Substitutions in a nanobody against a Nostocales ASCH domain protein

The surface this nanobody covers on its target, an ASCH domain-containing protein from Nostocales, is built mainly from two helical stretches, one near each end of the sequence, and the loops around them. It mixes hydrophobic side chains with lysines, glutamates and neutral polar groups.

Target sequence: MIFSFSLTNKLSEQLNKPNPLLTGAKTVTRRNWSEKHAQQIVCAYQKGNGTHQAWSNMPYVKGAYRMGFVSLTSVPVFEKLANMPEEDVLAEGGLWASKQEFIEFIKMTPNDFVWVVRFKFFN

Starting nanobody: QVQLVESGGGLVQAGGSLRLSCAASGALSSFIVMTWFRQAPGKEREFVAAVLIRSGSTTYLPSVKGRFTISRDNAKNTVYLQMSSLKPEDTAVYYCGGILVRRDDEGDEKEYWGQGTQVTVSS

Structure prediction before any mutation:
Amino acid sequence: MIFSFSLTNKLSEQLNKPNPLLTGAKTVTRRNWSEKHAQQIVCAYQKGNGTHQAWSNMPYVKGAYRMGFVSLTSVPVFEKLANMPEEDVLAEGGLWASKQEFIEFIKMTPNDFVWVVRFKFFN
Amino acid sequence: QVQLVESGGGLVQAGGSLRLSCAASGALSSFIVMTWFRQAPGKEREFVAAVLIRSGSTTYLPSVKGRFTISRDNAKNTVYLQMSSLKPEDTAVYYCGGILVRRDDEGDEKEYWGQGTQVTVSS
């Protein structure tokens, strides 16, 4: 499967900060997947296929390139944003000052649910 | 089809002030970040300031911190750069940029850039 990190790349550039995927600081991503897409990733993990391609954008986007790979360190879980640990702000990449700022940034509320994906990046 | 249009540039004496505007043709609240960059002749583009649209959190180039203020007015769909204590080294074309995230397309965000506005600071 393919994971796009286009937002991480663009945001780190816009904020003039090191790219947290490339530094290894980013070890979690929250995705608003459809149930169908999420179950494809969950099923692959349960079968021992937890490594996915990490791309700068979706491959059909002009200039997109493979940055490396992400190996999932746990099965993706569907969790309420209010339950996000504060330390995950750093694990998301540390581009926000707080959990509240992160939730507002992704245009969601504390009552919304997302798929939490924990991983290690390598290239 | 969002457009960003800068205005408010011009010629100003050292120590003077200018306010740059970046007007978005769509709702500013659809953006996650807005950033000012500048480019002087023969130099690389340089980050100046950024604001996270939902939280209002700001980041500044150290050499302009305390002199420049980035702000937003969601009602006018406009981001401002208030520049004070201007110096000849602040002379550049100033560009605004932004990232808009569309939740109906999985992982699809788009960068927008203005055409730039000239700021010239005379001694």

All the structures and outcomes described here are computed predictions, with no experimental measurement behind them. Numbering is sequential along each chain and follows no antibody scheme.

At the start, the binder's Val33 and Thr35 in CDR1, Phe37 in the framework and Ile99 in CDR3 gather around target Gln14. In CDR2, Leu52, Ser55 and Ser57 meet target Glu101, while Glu109 in CDR3 forms a salt bridge with target Lys10. Each candidate is made from the best design so far and compared with it.

The first candidate is Ser30Arg/Gly107Met, and predicted affinity falls sharply. Before the change, binder Ser30 in CDR1 makes a backbone hydrogen bond to target Lys107, and binder Gly107 in CDR3 only grazes target Ser6. Afterwards no reliable complex emerges, so there are no new contacts to inspect. An arginine beside a lysine could be repelled, but either substitution might be responsible.

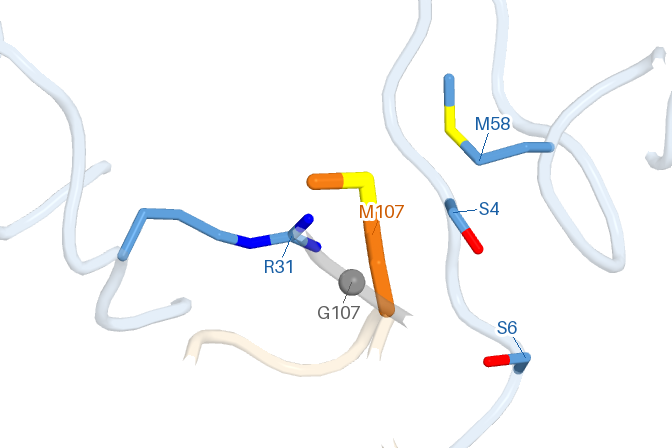
Gly107Met near target Ser4, Ser6, Arg31 and Met58, with the old residue in gray, the new one in orange and the target's residues in blue. The close-ups each come from a single predicted structure, whose polar contacts are dashed; the text follows the consensus of the predictions, so the two can differ.

With Val101Leu, predicted affinity rises. This CDR3 residue keeps its backbone hydrogen bond to target Lys107, and the longer side chain now also lies against that lysine. Further along the loop, binder Asp104 gains contact with target Met108, and binder Glu106 meets target Phe5 and hydrogen-bonds to the Ser6 backbone. The extra carbon probably helps the whole loop settle. Leu101 is carried forward.

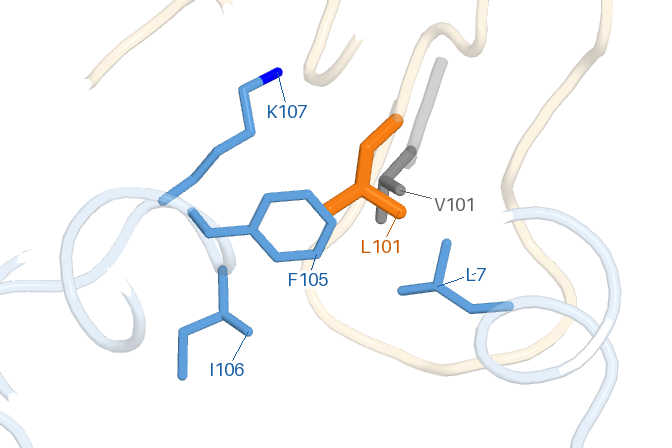
Val101Leu beside target Leu7, Phe105, Ile106 and Lys107.

Next comes Glu109Trp, which lowers predicted affinity. Like the glutamate, the tryptophan hydrogen-bonds to target Ser6 and lies against Ser6, Leu7 and Lys10, but it cannot form the salt bridge. Binder Glu111 pairs with the lysine instead. Meanwhile binder Asp104 leaves target Met108, and binder Gly107 loses a backbone hydrogen bond to target Ser6, suggesting that the loop pays a price for accommodating the ring. The candidate is set aside.

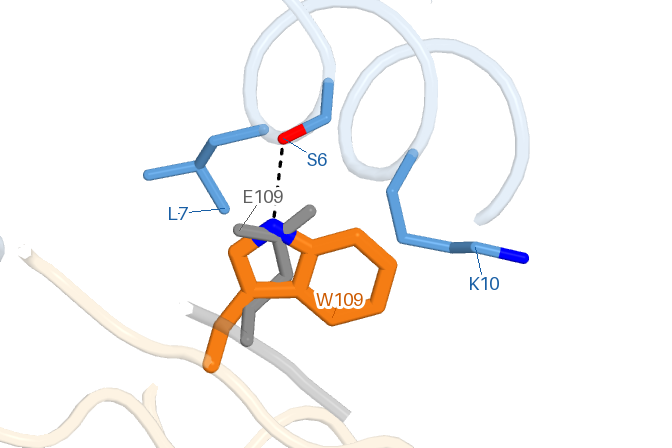
Glu109Trp with target Ser6, Leu7 and Lys10.

Ile32Trp/Val33Ile brings a large fall in predicted affinity. In CDR1, Ile32 rests on target Phe105 and Val33 on target Leu11 and Gln14, so together they touch both helical stretches. With both enlarged, the nanobody cannot be placed with confidence. Crowding is plausible, although the two effects cannot be separated.

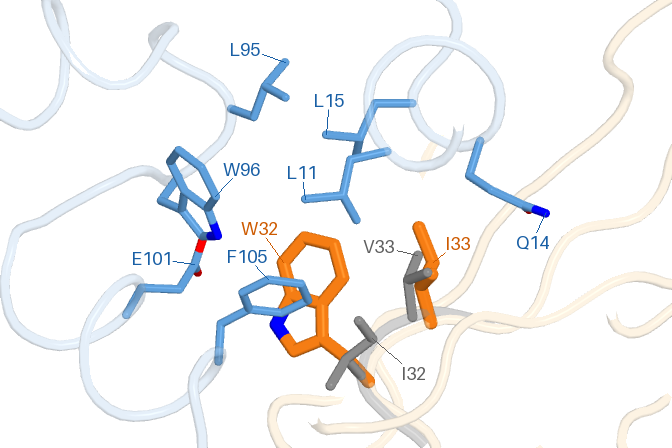
Ile32Trp/Val33Ile among target Leu11, Gln14, Leu15, Trp96 and Phe105.

Predicted affinity falls with Gly107Phe. The glycine's backbone hydrogen bond to target Ser6 disappears, and the ring merely brushes target Arg31. The neighbouring contacts that arrived with Leu101 go too: binder Asp104 with target Met108, and binder Glu106 with target Phe5 and the Ser6 backbone. In this setting the ring seems to disturb the loop while finding little to rest on.

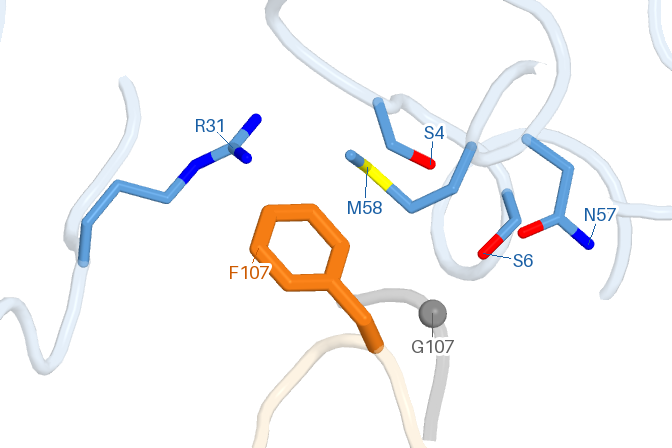
Gly107Phe near target Ser6, Arg31, Asn57 and Met58.

Leu101Met leaves predicted affinity essentially unchanged. Methionine preserves the backbone hydrogen bond to target Lys107 but leans on target Ile106 in place of the lysine, and binder Glu106 loses a hydrogen bond to the target Thr8 backbone. It looks like an even trade between hydrophobic side chains of similar size, and leucine stays.

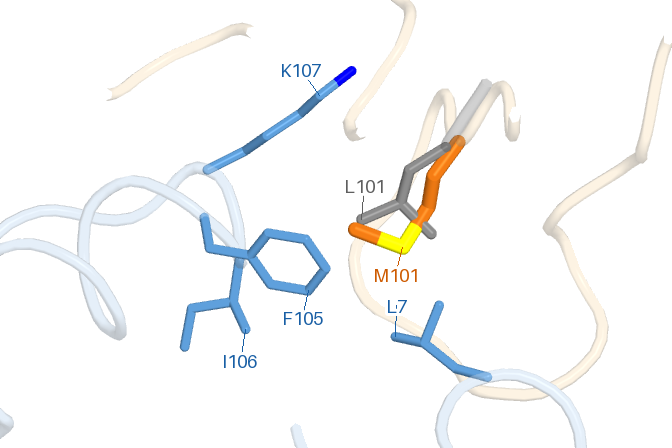
Leu101Met beside target Phe105, Ile106 and Lys107.

For Asp105Ser/Gly107His, predicted affinity falls. Binder Asp105 has only a glancing contact with target Asn32, and the serine has no consistent partner. The histidine reaches target Met58, but the glycine's hydrogen bond to target Ser6 is gone, and binder Glu106 again lets go of target Phe5 and the Ser6 backbone. The new contact apparently does not cover those losses.

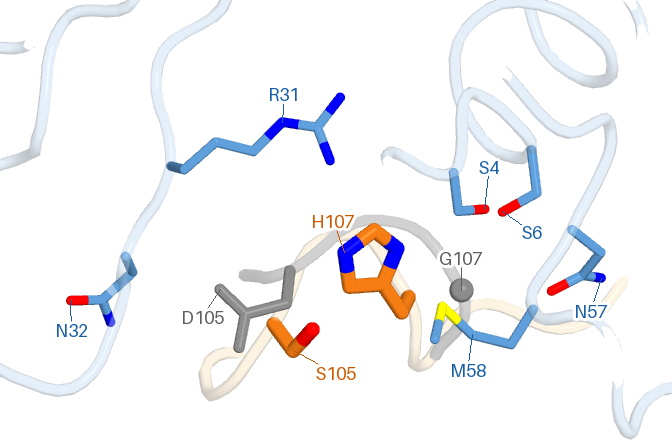
Asp105Ser/Gly107His with target Ser6, Arg31, Asn32 and Met58.

In CDR2, Ala50Leu/Ser57Asn sends predicted affinity steeply down. Binder Ala50 sits just within reach of target Gln14 and Leu15, and binder Ser57 hydrogen-bonds to target Glu101. The candidate has no dependable binding geometry. Leucine may be too bulky, or asparagine may fail to reproduce the short hydroxyl's bond.

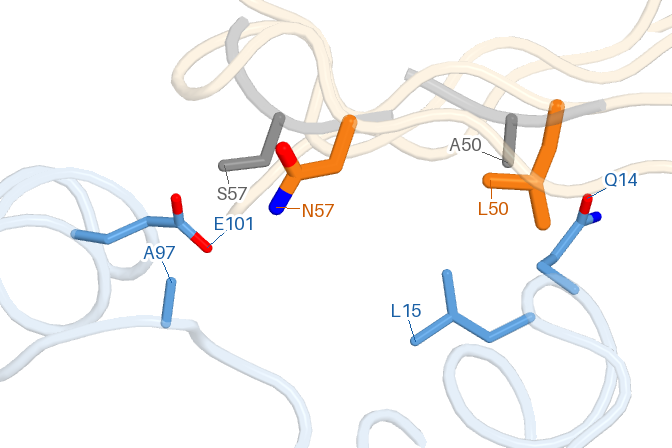
Ala50Leu/Ser57Asn facing target Gln14, Leu15, Ala97 and Glu101.

With Leu52Asn/Glu106Asp, predicted affinity falls a long way. In the best design so far, binder Leu52 lies against target Leu15, Glu101 and Phe105. Binder Glu106 touches target Ser4, Phe5, Leu7 and Arg31, and hydrogen-bonds to the backbone from Ser6 to Thr8 and to the Thr8 side chain. No trustworthy complex is found after the change. One substitution puts an amide on a largely hydrophobic patch and the other shortens a well-connected side chain, so either could be costly.

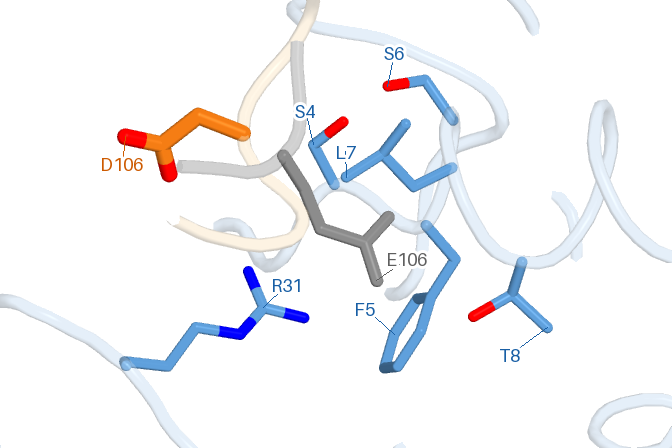
Glu106Asp alongside target Ser4 through Thr8 and Arg31.

Ile99Gln/Glu109Met causes a steep fall in predicted affinity. Both original residues contact target Lys10, the isoleucine also touching target Gln14 and the glutamate supplying the salt bridge. Losing a hydrophobic surface and a negative charge around one lysine may be too much, though there is no convincing model in which to check.

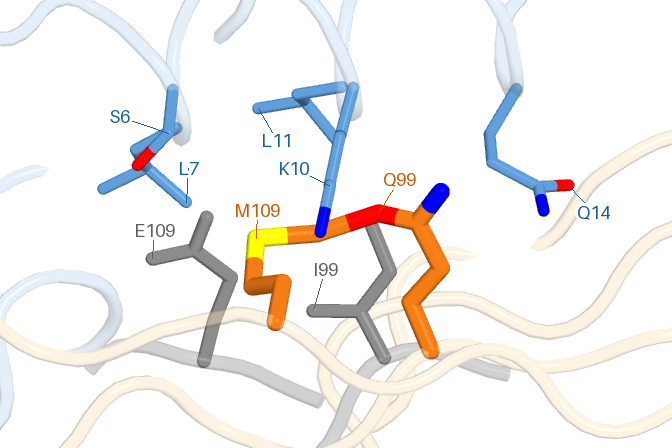
Ile99Gln/Glu109Met around target Ser6, Leu7, Lys10, Leu11 and Gln14.

The next candidate is Ser55Asn/Glu109Leu, and predicted affinity drops heavily. Binder Ser55 normally hydrogen-bonds to target Glu101, and a leucine at binder position 109 can offer neither the side-chain hydrogen bond to target Ser6 nor the salt bridge to Lys10. Polar contacts at two separate sites are at risk, which may be why the nanobody finds no well-defined placement.

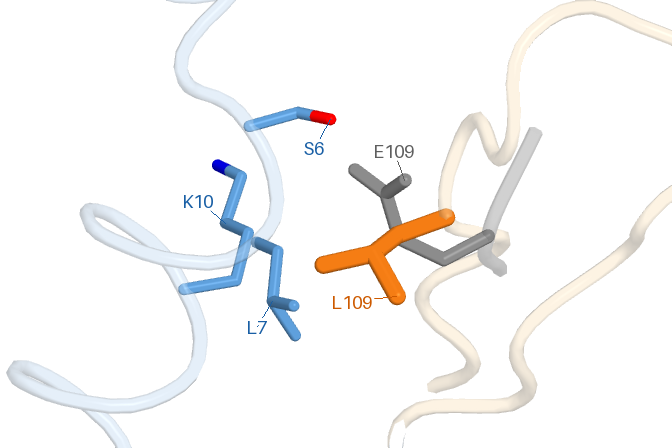
Glu109Leu with target Ser6, Leu7 and Lys10.

Gly97Asp/Glu109Trp raises predicted affinity. Binder Gly97, at the base of CDR3, scarcely reaches target Gln14, whereas the aspartate hydrogen-bonds to it. The tryptophan makes the same contacts as before, and binder Glu111 forms a salt bridge with target Lys10 and is no longer close to the like charge of target Glu13. Binder Val33 loses touch with target Leu11, and binder Gly107 loses its bond to target Ser6. Since Glu109Trp alone lowers predicted affinity in the same background, Asp97 makes the difference, probably through its new hydrogen bond. Whether it needs the tryptophan is unknown. Both are carried forward.

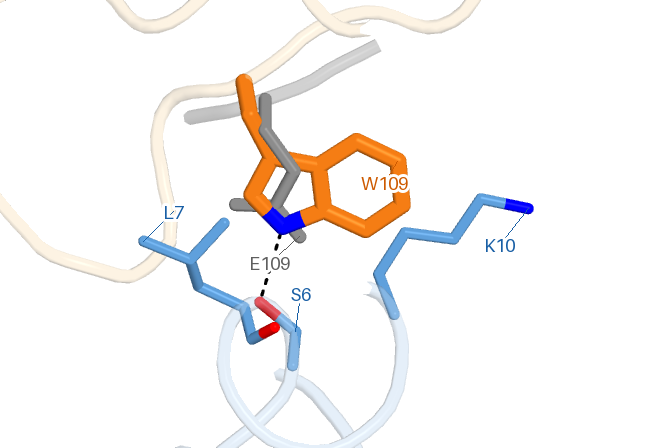
Glu109Trp against target Ser6, Leu7 and Lys10.

Predicted affinity falls sharply with Leu52Phe/Glu111Asp. The phenylalanine keeps the leucine's partners and adds target Leu11 and Trp96. Binder Asp111 retains the salt bridge to target Lys10, and binder Asp97 gains one. Against that, binder Ile32, Val33 and Arg54 lose packing against target Lys107, Gln14 and Glu104, respectively. The ring may wedge its neighbours away, but the contacts do not readily explain so large a fall.

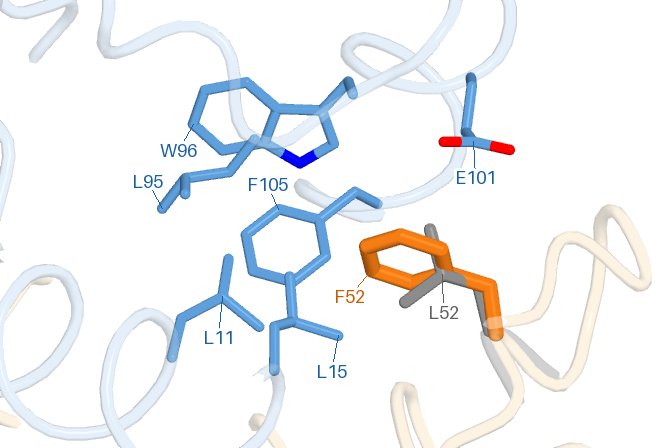
Leu52Phe among target Leu11, Leu15, Trp96, Glu101 and Phe105.

Thr35Ser produces a large fall in predicted affinity. Serine keeps the hydrogen bond to the target Gln14 backbone and makes another to its side chain, but lacks the threonine's packing against that residue. Only a methyl group is removed, which suggests that it fills an important space or steadies the hydroxyl. Thr35 stays.

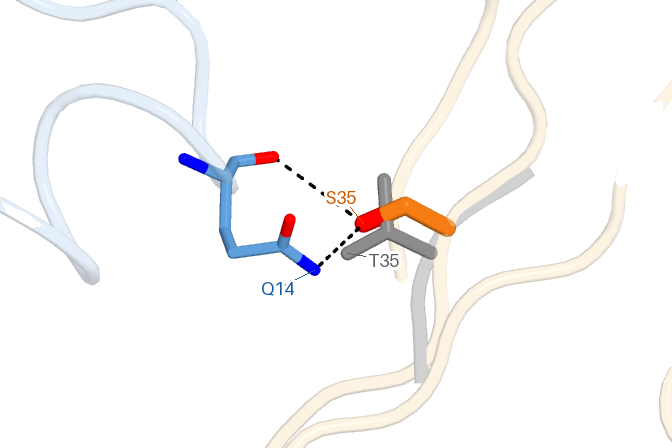
Thr35Ser beside target Gln14.

With Ser57Gln/Ile99Thr, predicted affinity falls steeply. The first substitution lengthens a hydrogen-bond partner of target Glu101, and the second puts a smaller, more polar residue against target Lys10 and Gln14. No reliable complex results. Both positions also figure in earlier sharp falls, but neither is ever changed alone.

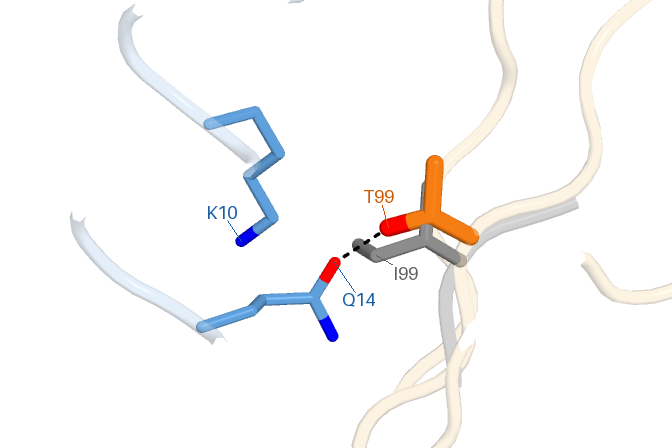
Ile99Thr with target Lys10 and Gln14.

For Asp104Pro/Gly107Phe, predicted affinity rises. Binder Asp104 and Gly107 only skim target Asn32 and Ser6, respectively. The proline now nestles against target Asn32, Ile106 and Met108, and the phenylalanine rests on target Met58. Binder Glu106 holds the contacts with target Phe5 and Ser6 that it loses with Gly107Phe alone. Proline may shape the loop so that the ring fits, but the background now also includes Asp97 and Trp109, so the credit cannot be assigned. Both substitutions are kept.

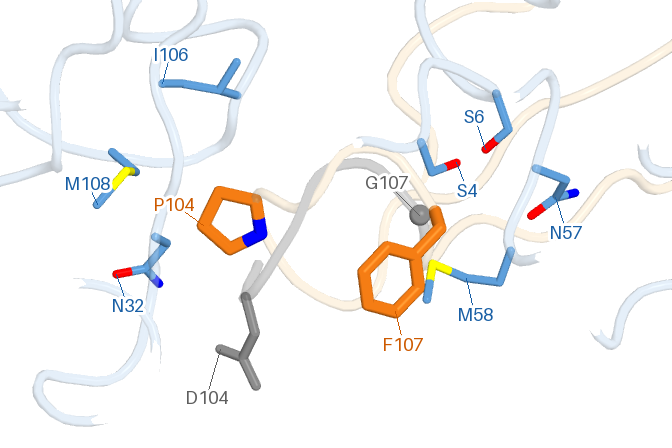
Asp104Pro/Gly107Phe with target Ser6, Asn32, Met58, Ile106 and Met108.

The best design overall carries Gly97Asp/Val101Leu/Asp104Pro/Gly107Phe/Glu109Trp, all in CDR3. Its interface is modelled with confidence, and its predicted affinity is far above that of the start.

Final nanobody: QVQLVESGGGLVQAGGSLRLSCAASGALSSFIVMTWFRQAPGKEREFVAAVLIRSGSTTYLPSVKGRFTISRDNAKNTVYLQMSSLKPEDTAVYYCDGILLRRPDEFDWKEYWGQGTQVTVSS

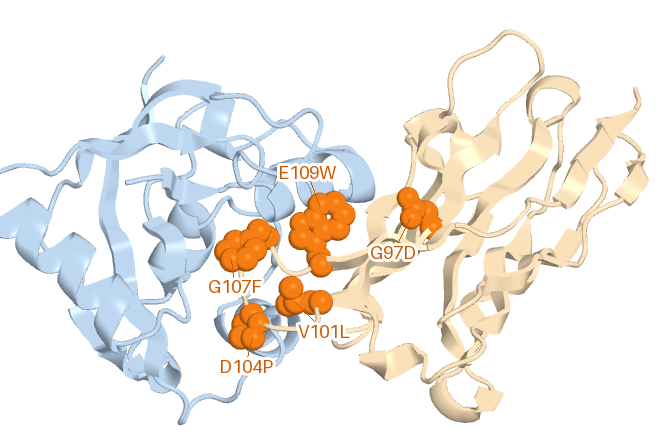
The whole final complex, with the target in pale blue, the binder in pale orange and the side chains that differ from the start as orange spheres.

The predictions favor a binder that closely surrounds target Gln14, with hydrogen bonds from Thr35 and Asp97 and packing from the Thr35 methyl, Val33, Phe37, Phe47 and Ile99. On the other helix, they favor keeping aliphatic binder residues at 32 and 52 against target Phe105, and small hydroxyls at 55 and 57 for target Glu101, though the evidence here comes from paired substitutions.

In CDR3, they favor leucine or methionine at 101, a glutamate at 106 reaching the target backbone from Ser6 to Thr8, and proline at 104 together with phenylalanine at 107 for the target's Met108 and Met58. Target Lys10 has an acidic partner in every leading design, either binder Glu109 or, once Trp109 and Asp97 are present, Glu111.

The changes to avoid, by these predictions, are trimming binder Thr35, adding bulk across the CDR1 and CDR2 contacts, and placing a large residue at binder position 107 where it pulls Glu106 off the target. A new contact seems to help most when the surrounding ones survive it.